# Tuning an antibody Fv against Malassezia N-alpha-acetyltransferase 40

The target is N-alpha-acetyltransferase 40 from Malassezia, and the sequence used may cover only one domain.

Target sequence: MRIENQKGSESIDDIAIECARASELSVFLREEIYILLERNMRAMYEQNWSWDDSVKRSELEHPSSRFLLAILPRGKDTSVRRRTRHSGSDPCLIGFIMWRFEDYDALPDDPVSRPLENTMEVAYCYEMQINAAHRGRGIGSQLLQLLEAIAWRTHMRKVVLTVFKDNLNARKFYTKCKYVMDATSPSDDPDDPYRAVIMSKSNREQPALSS

The binder is an antibody Fv with heavy (HC) and light (LC) chains, numbered sequentially along each chain rather than by an antibody scheme.

Starting binder: VH: QVQLQQSDAELVKPGASVKISCKASGYRFRHNQIHWVKQKPEQGLEWIGYIILYDGETKYNEKFKGKATLTADKSSSTAYMQLNSLTSEDSAVYFCKMFPPDYWGQGTTLTVSS VL: DIVMTQSQKFMSTSLGNRVSVTCKASQNIRSNLAWFQQKPGQSPKTLIYSASNRLSGVPDRFTGSGSGTDFTLTINNVQSEDLAEYFCQQSYDSVVTFGGGTKLEIK

Here is the predicted structure of the unmutated complex.
Amino acid sequence: MRIENQKGSESIDDIAIECARASELSVFLREEIYILLERNMRAMYEQNWSWDDSVKRSELEHPSSRFLLAILPRGKDTSVRRRTRHSGSDPCLIGFIMWRFEDYDALPDDPVSRPLENTMEVAYCYEMQINAAHRGRGIGSQLLQLLEAIAWRTHMRKVVLTVFKDNLNARKFYTKCKYVMDATSPSDDPDDPYRAVIMSKSNREQPALSS
Amino acid sequence: QVQLQQSDAELVKPGASVKISCKASGYRFRHNQIHWVKQKPEQGLEWIGYIILYDGETKYNEKFKGKATLTADKSSSTAYMQLNSLTSEDSAVYFCKMFPPDYWGQGTTLTVSS
Amino acid sequence: DIVMTQSQKFMSTSLGNRVSVTCKASQNIRSNLAWFQQKPGQSPKTLIYSASNRLSGVPDRFTGSGSGTDFTLTINNVQSEDLAEYFCQQSYDSVVTFGGGTKLEIK
Repeated sequence: MRIENQKGSESIDDIAIECARASELSVFLREEIYILLERNMRAMYEQNWSWDDSVKRSELEHPSSRFLLAILPRGKDTSVRRRTRHSGSDPCLIGFIMWRFEDYDALPDDPVSRPLENTMEVAYCYEMQINAAHRGRGIGSQLLQLLEAIAWRTHMRKVVLTVFKDNLNARKFYTKCKYVMDATSPSDDPDDPYRAVIMSKSNREQPALSS
Repeated sequence: QVQLQQSDAELVKPGASVKISCKASGYRFRHNQIHWVKQKPEQGLEWIGYIILYDGETKYNEKFKGKATLTADKSSSTAYMQLNSLTSEDSAVYFCKMFPPDYWGQGTTLTVSS
Repeated sequence: DIVMTQSQKFMSTSLGNRVSVTCKASQNIRSNLAWFQQKPGQSPKTLIYSASNRLSGVPDRFTGSGSGTDFTLTINNVQSEDLAEYFCQQSYDSVVTFGGGTKLEIK
């Protein structure tokens, strides 16, 4: 899916959204994803936990990792309607989501759980990152909405994610997107040693709870 | 509270193999790493490697490749370390450690004696 | 391999004093350093992660500082229960390495 500029002239707002498995990423794009992730999150990881380069790279390369990529073709000219790779331009990564489909705990007190269910299938959003220069343009919400559409079409029960307790901007963003604290989340209590919470959004066609 | 419970001390003969367990309790995280660390008396700590409980991915210190094999059972939240071809140099206390956040198991003493 | 050096193997102090345990990395590791306490006969216990962040439940008399190659664990107002060995760990490289440890004794 592409986010296209509706004007009569080409602009840098011509954002293309591409879906890929980890194995389908070019070496260039994989490195650009890591650089964006490191730029956006390294300080937060160092503040709360730690940053491990090899662990993060391994997560991006894992066979189960899937990506939604927001890309601008490099070398765009707003007066020219065609795109070309001849200019030596590499695509400009604007943002991405990395997710996996996973079995997740189905707790008895979770409104989404079915009777006697121990696990449910979810789309787990491992990372969502937007280039700082492009924030505030709705790109993040569009990527997340697309992940949700994919999740519901593939019969996932939830979209689930982890966010650091002190990442207030991300928490506000997810709350605005109708995410709530997941039943499995660690406490938001300051005395809780865990530095993160788990937020989720349920599939609208969720099963009825047993009474 | 996160807790890591390791299996009991082992006394084994040279040439044998041993399997040490590390059970995580007190929370449910599938993406956490279980690291293994060797400590001999009057010596420092040596990192053996880690395993990710959810997907079974491992990373090893090159010194321990062939000596140690890391596995996990994610349904029971238990990690295992098998040590092969034991010699007296393998006698040590072995710790498991969760990350993140860092929590240590109580240690398992391995004595290799004929 | 990143070598972690704790140049003082033993330190002696009195109750109430301030002590500093140092750790030097053989290359820049940014803030990817943790400090652990190991009391006699016990397993290690994490005190500081990310060079300067106390783990929940660790007394505020323990502070970590430094970045790059030089790191310090400072214990203010030393208490009798602080009798332990202290060691650092780096995780910047995919291969984790530890400092040799510093034993703190209380006179």

The site on the target spans helices and a loop from Arg42 to Val55, strands bearing Glu102 and Tyr126, and a loop around Tyr194. Structures and outcomes alike are computed, not measured, with each effect drawn from comparing predicted interfaces. Every variant is built on and compared with the baseline, the best design so far.

## HC R28L

For HC R28L, in CDR-H1, the model predicts greatly impaired binding. HC Arg28 only grazes target Asp105, yet with leucine there the binder cannot be placed reliably. A greasy side chain may suit this acidic neighborhood poorly, but so light a contact does not explain so large a loss. The baseline stays.

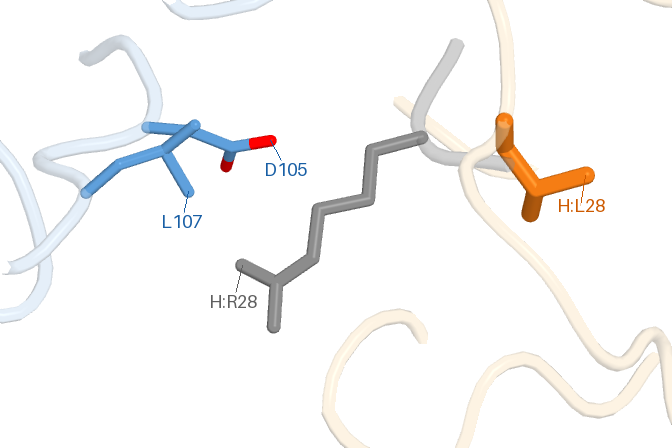
HC R28L near target Asp105 and Leu107, with the old side chain gray, the new one orange and the target's residues blue. These views use one predicted model apiece and draw its polar contacts as dashes; the discussion ignores those that don't recur across predictions.

## HC Y54L and HC E57D

Together, the CDR-H2 changes Y54L and E57D are predicted to be favorable. HC Tyr54 rests against target Glu102, whereas the smaller leucine brushes Arg100, Glu102 and Tyr126. HC Glu57 lies against target His62, while the shorter aspartate only skims Ser58 and His62.

The gain may arise elsewhere: HC His31 now hydrogen-bonds to target Tyr126, and LC Ser56 meets target Asp191. Trimming the loop perhaps lets the Fv settle closer, though neither change can be credited alone. Both enter the baseline.

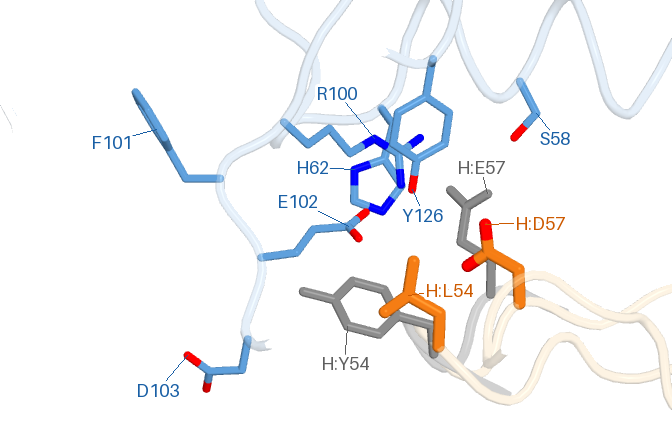
HC Y54L and HC E57D among target His62, Arg100, Glu102 and Tyr126.

## HC D55L and LC N32Y

Carrying D55L in CDR-H2 and N32Y in CDR-L1, the binder is expected to attach far less firmly. In the baseline, HC Asp55 forms a salt bridge with target Arg100, and LC Asn32 sits against target Glu46. The variant has no dependable pose. Leucine cannot pair with a charge, and tyrosine needs more room than asparagine, so either could be responsible. Neither is kept.

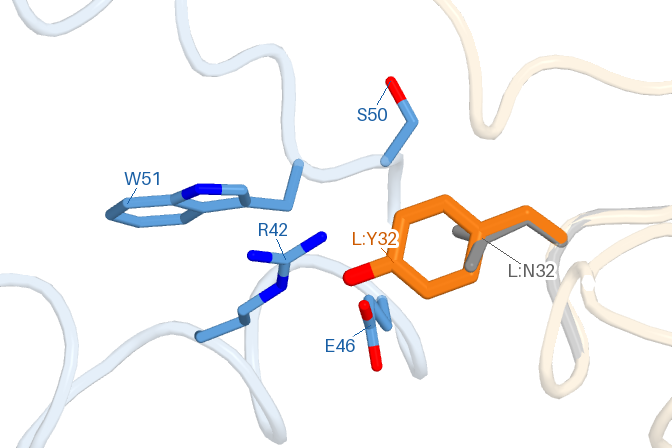
LC N32Y near target Glu46 and Trp51, with the variant laid onto the baseline's pose.

## HC P101G

The CDR-H3 change P101G sharply weakens predicted binding and is dropped. HC Pro101 nestles against target Pro193 and Tyr194, while glycine merely brushes Trp49 and Ser50 in a shifted pose. HC Asp57 gains a hydrogen bond to target His62, but HC Asp55 loses its salt bridge and HC Phe99 leaves target Trp49 and Ser50. Proline probably supplies both a nonpolar surface and the stiffness that positions its neighbors.

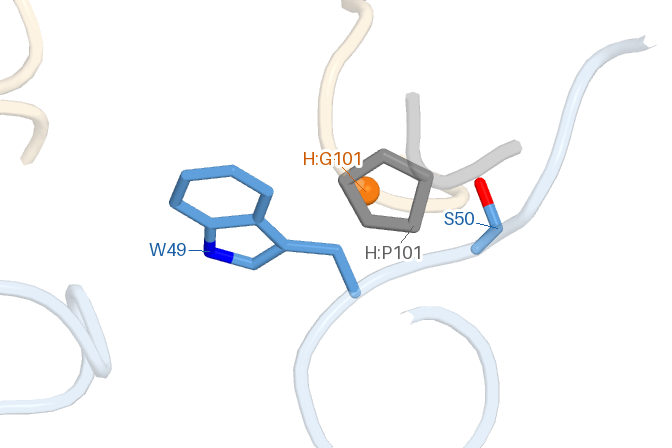
HC P101G near target Trp49 and Ser50, with the baseline binder laid onto the new pose.

## HC Y27Q and HC P100F

Modelled binding is badly impaired by Y27Q in CDR-H1 combined with P100F in CDR-H3. HC Tyr27 lies against target Pro186 and Tyr194 and hydrogen-bonds to Asp192, but glutamine holds no lasting contact. HC Phe100 keeps the proline's contact with target Trp49 and adds Tyr194. HC Arg28 reaches target Thr184, while LC Arg30 loses its packing with target Glu46.

The added aromatic surface apparently cannot offset the missing tyrosine, the loss of proline's rigidity, or both. The baseline stands.

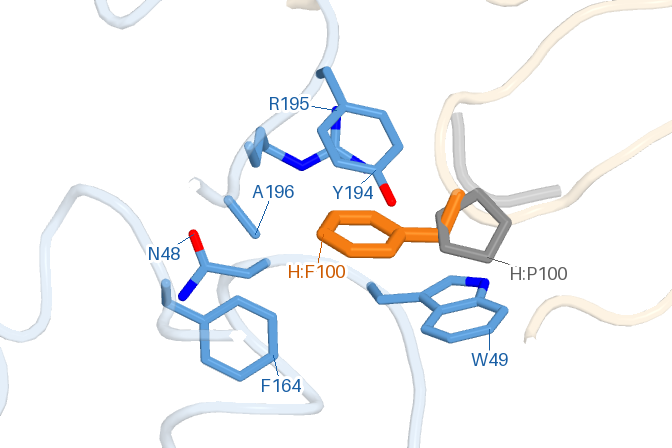
HC P100F beside target Trp49 and Tyr194.

## LC Y92D

Y92D, in CDR-L3, is computed to be strongly unfavorable. LC Tyr92 only grazes target Arg42, and aspartate makes no stable contact despite its complementary charge. LC Arg30 loses its salt bridge and packing with target Glu46, and LC Ser50 slips off target Gln47. The tyrosine may support neighboring loops, or the new acid may draw LC Arg30 away. Tyrosine stays.

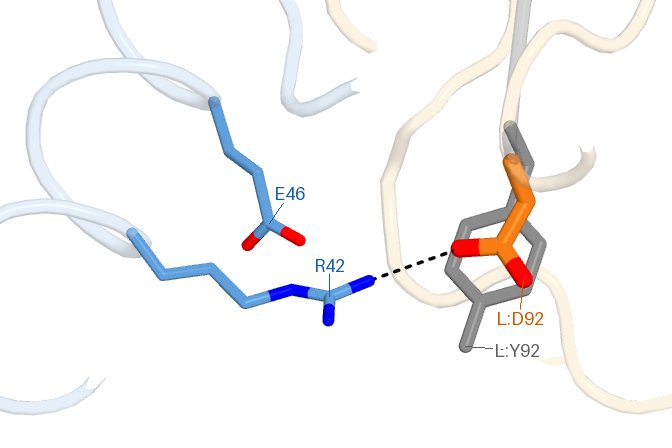
LC Y92D near target Arg42 and Glu46.

## HC R28Y and HC P100S

With R28Y in CDR-H1 and P100S in CDR-H3, the binder is predicted to hold much less firmly. In the baseline, HC Arg28 lies against target Asp105 and HC Pro100 against target Trp49. The variant yields no trustworthy pose. It gives up both a positive charge beside an acid and a rigid ring beside an aromatic, and these costs cannot be separated. Neither change carries forward.

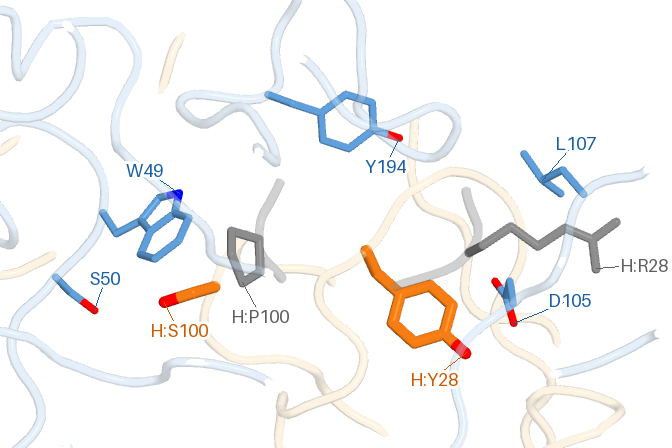
HC P100S and HC R28Y near target Trp49, Asp105, Leu107 and Tyr194.

## LC N32R

The CDR-L1 change N32R greatly weakens modelled binding. Since LC Asn32 touches target Glu46, arginine might seem a natural partner, yet the binder no longer finds a convincing position. Space may matter more than charge here, and LC Arg30 already pairs with that glutamate. Asparagine is retained.

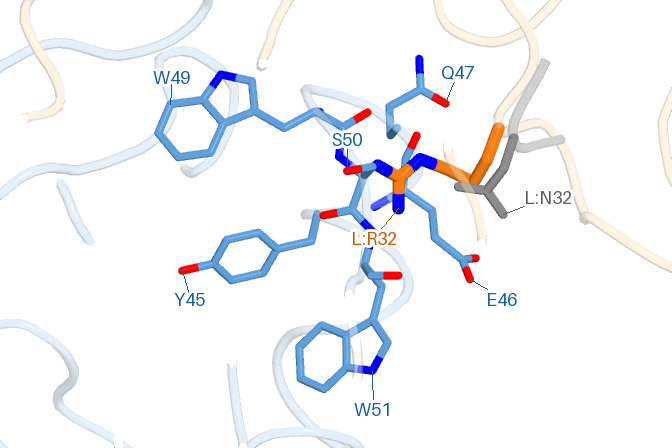
LC N32R near target Glu46, Trp49 and Trp51, with the variant laid onto the baseline's pose.

## HC L54N and LC D93H

The model predicts improved binding for L54N in CDR-H2 together with D93H in CDR-L3. Where HC Leu54 makes only glancing contacts, asparagine hydrogen-bonds to target Glu102 and Tyr126, as suits an amide on a polar surface. LC His93 gives up the aspartate's salt bridge with target Arg42 and lightly touches Asp52 and Asp53, where shedding a negative charge may help.

HC Lys74 and LC Asn32 gain hydrogen bonds to the target backbone at Asp103 and Trp51, respectively. LC Arg30 settles against target Arg42, while LC Ser50 loses its packing with target Gln47. The pair shares the credit and joins the baseline.

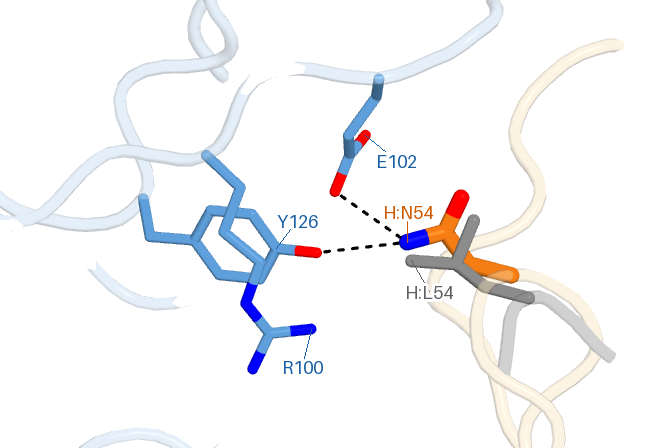
HC L54N beside target Arg100, Glu102 and Tyr126.

## HC R28L and HC H31F

The CDR-H1 pair R28L and H31F is predicted to be unfavorable. HC Arg28 now rests on target Leu107, a contact leucine does not sustain. HC His31 hydrogen-bonds to target Glu102 and Tyr126 and lies against Tyr124 and Tyr126, whereas phenylalanine turns to Trp49 and Thr162.

HC Val2 and Phe29 gain packing, but HC Arg30 loses its salt bridge with target Asp105. Trading polar contacts for nonpolar ones seems a poor exchange here, and the baseline holds.

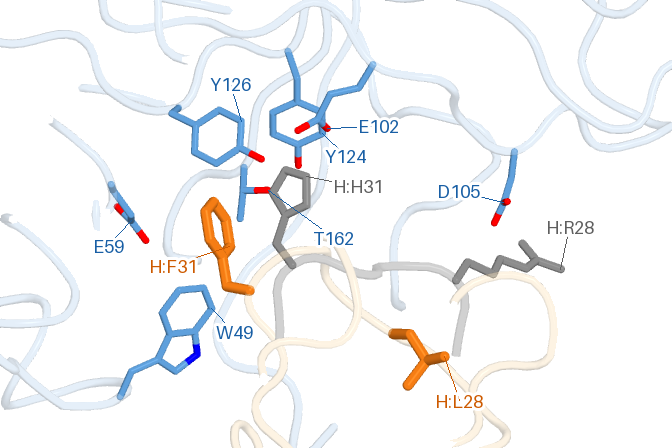
HC H31F and HC R28L among target Trp49, Glu102, Asp105, Tyr126 and Thr162.

## HC R28S and LC L55A

Carrying R28S in CDR-H1 and L55A in CDR-L2, the binder is expected to attach about as firmly as before. HC Ser28 exchanges the arginine's contact with target Leu107 for a hydrogen bond to Asp105. LC Ala55 loses the leucine's faint touch on target Pro193, while LC Ser50 and Asn53 gain hydrogen bonds to target Gln47. HC position 28 may therefore need a hydrophilic side chain more than a charge, though the two changes could offset each other. The baseline is unchanged.

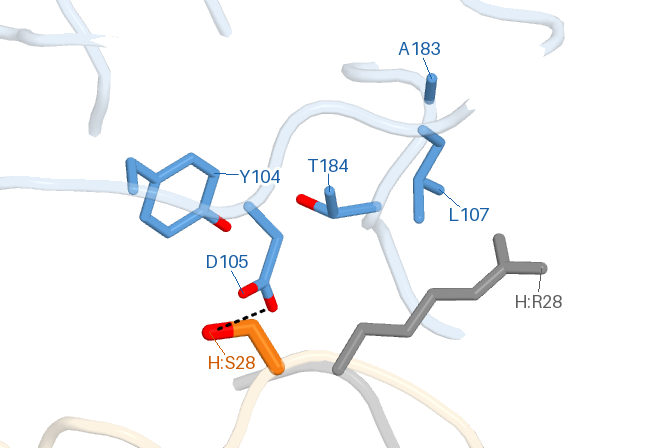
HC R28S near target Asp105 and Leu107.

## HC R30D and LC Y92W

R30D in CDR-H1, paired with Y92W in CDR-L3, severely weakens predicted binding. HC Arg30 forms a salt bridge with target Asp105, which an aspartate would be expected to repel. LC Tyr92 skims target Arg42, Trp51, Asp52 and Asp53, and tryptophan may crowd them. The variant's pose is too uncertain to test either idea, and both changes are discarded.

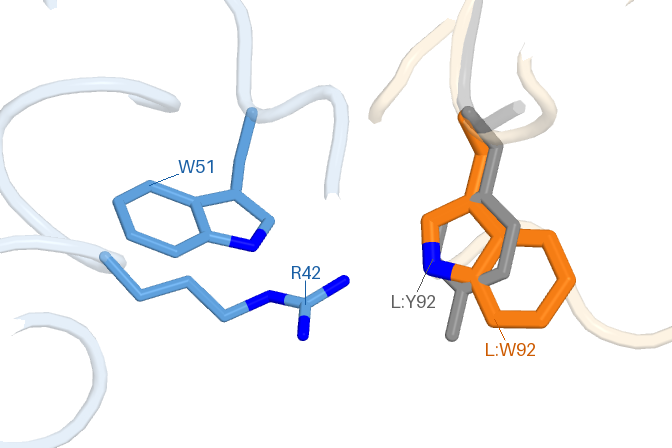
LC Y92W near target Arg42 and Trp51, with the variant laid onto the baseline's pose.

## HC H31F

For H31F alone, in CDR-H1, the model predicts heavily impaired binding. Phenylalanine still lies against target Tyr124 and Tyr126 but cannot make histidine's hydrogen bonds to Glu102 and Tyr126. HC Arg30 again loses target Asp105. New contacts from HC Phe29 to target Trp49 and Thr162, and from LC Tyr92 to target Arg42, do not compensate.

This suggests that histidine's nitrogens matter beyond its ring shape, so it stays. The contacts do not explain why the loss is milder alongside HC R28L.

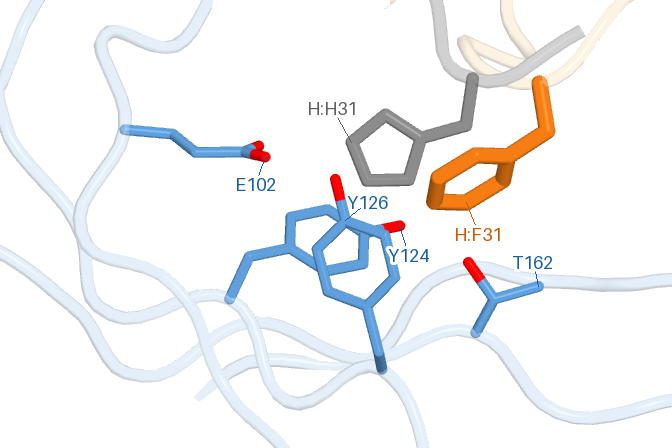
HC H31F among target Glu102, Tyr124, Tyr126 and Thr162.

## LC R30H and LC S50M

R30H in CDR-L1 with S50M in CDR-L2 is computed to be highly unfavorable. LC Arg30 forms a salt bridge with target Glu46 despite lying close to the like-charged Arg42, and histidine only brushes Glu46. LC Ser50 hydrogen-bonds to the target backbone at Glu46 and Trp49, whereas methionine, lacking a hydroxyl, just skims that stretch.

Farther off, HC Arg30 switches from target Asp105 to Glu102, and HC His31 loses target Glu102 and Tyr124. Removing LC anchors seems to unsettle the HC too. Neither change is adopted.

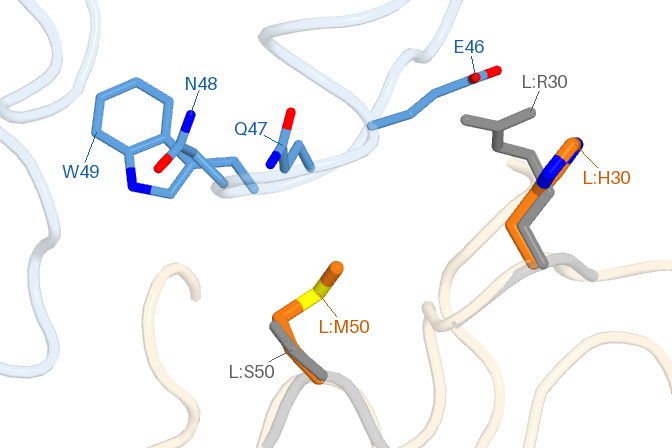
LC S50M and LC R30H along target Glu46 to Trp49, with the baseline binder laid onto the new pose.

## LC V96Y

Carrying V96Y in CDR-L3, the binder is predicted to attach more firmly. LC Val96 has no lasting contact with the target, but tyrosine lies against Asp52 and hydrogen-bonds to it. The longer side chain likely spans a gap and brings a donor to the acid.

HC Phe29 gains target Pro186, and HC Lys59 trades a hydrogen bond to target Ser54 for contact with Val55. LC Ser50 moves a backbone hydrogen bond from target Trp49 to Gln47. This variant becomes the baseline.

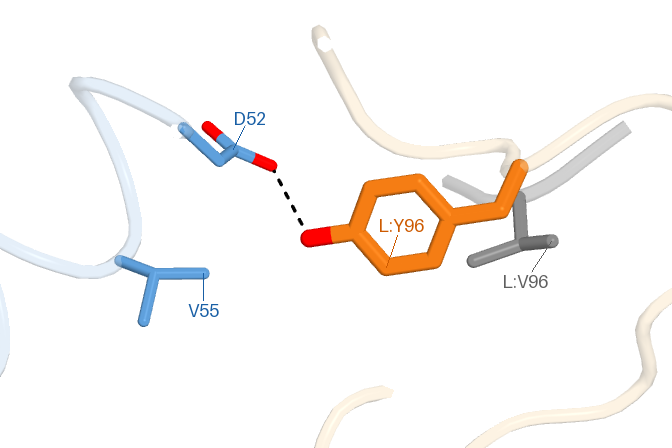
LC V96Y beside target Asp52 and Val55.

## HC F99H and LC N32Y

F99H in CDR-H3, combined with N32Y in CDR-L1, markedly weakens modelled binding. HC Phe99 lies against target Trp49 and Ser50, while histidine offers only a hydrogen bond to Ser50. LC Tyr32 rests on target Trp51 but forfeits asparagine's hydrogen bonds to Glu46 and the Trp51 backbone.

The pose shifts: HC His31 bonds to target Tyr126, HC Pro101 moves from target Pro193 to Trp49, and HC Phe29 and Lys59 lose their recent packing. Bulk at LC position 32 may again be at fault, though F99H could contribute. The baseline remains.

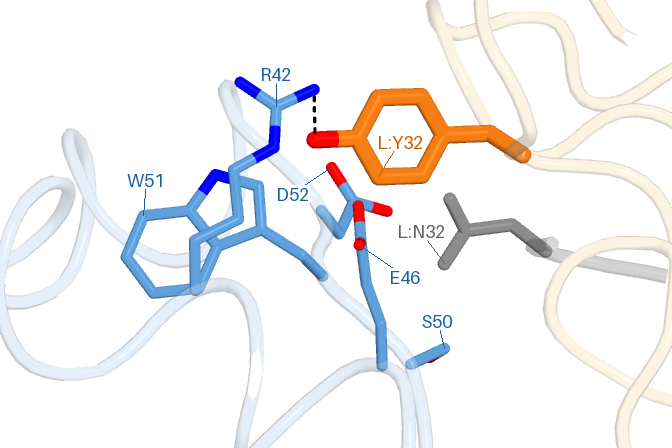
LC N32Y near target Glu46, Trp51 and Asp52.

## LC R30H and LC N32G

The model predicts impaired binding for the CDR-L1 pair R30H and N32G. LC His30 only grazes target Arg42 and Glu46, without the salt bridge, and LC Gly32 loses all of asparagine's contacts. HC Phe29, HC Tyr103 and LC Ser50 also lose contacts. Glycine cannot crowd the site, so the likelier cost is a weakened polar hold on target Glu46 and Trp51. Neither change is kept.

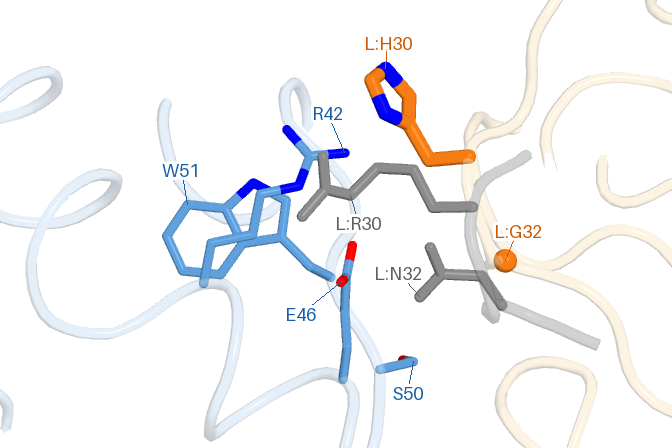
LC R30H and LC N32G near target Arg42, Glu46 and Trp51.

## The resulting design

The best design is the baseline reached with LC V96Y. It differs from the start by HC Y54N, HC E57D, LC D93H and LC V96Y, and it has a confidently modelled interface and far better predicted binding.

Final binder: VH: QVQLQQSDAELVKPGASVKISCKASGYRFRHNQIHWVKQKPEQGLEWIGYIILNDGDTKYNEKFKGKATLTADKSSSTAYMQLNSLTSEDSAVYFCKMFPPDYWGQGTTLTVSS VL: DIVMTQSQKFMSTSLGNRVSVTCKASQNIRSNLAWFQQKPGQSPKTLIYSASNRLSGVPDRFTGSGSGTDFTLTINNVQSEDLAEYFCQQSYHSVYTFGGGTKLEIK

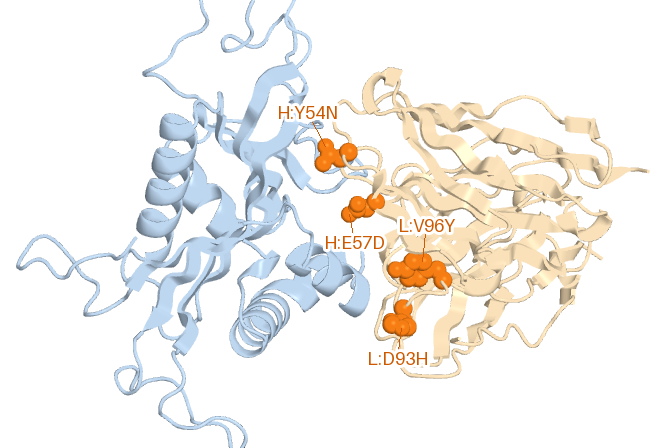
The final complex, with the target pale blue, the binder pale orange and the side chains that differ from the start as orange spheres.

## What this target wants

The predictions favor a nonpolar center with well-matched polar contacts around it. HC Phe29, Phe99, Pro100 and Pro101 present rings to target Trp49, Pro186, Pro193 and Tyr194. Among these, the case for proline at HC position 101 is the most direct.

On the target's strands and the adjoining loop, the predictions favor hydrogen bonds from HC His31 and Asn54 to Glu102, along with salt bridges from HC Arg30 to Asp105 and HC Asp55 to Arg100. Along the target's Glu46 to Asp52 stretch, they favor LC Arg30 for charge, compact polar side chains at LC positions 32 and 50, and a long hydrogen-bond donor such as LC Tyr96. Several of these preferences rest only on paired changes.

The modelled results argue against leucine at HC position 28, phenylalanine at HC 31, glycine at HC 101, bulk at LC 32 and aspartate in place of LC Tyr92. In these predictions, neither an opposite charge nor extra nonpolar contact reliably helps when it disturbs the polar contacts already in place.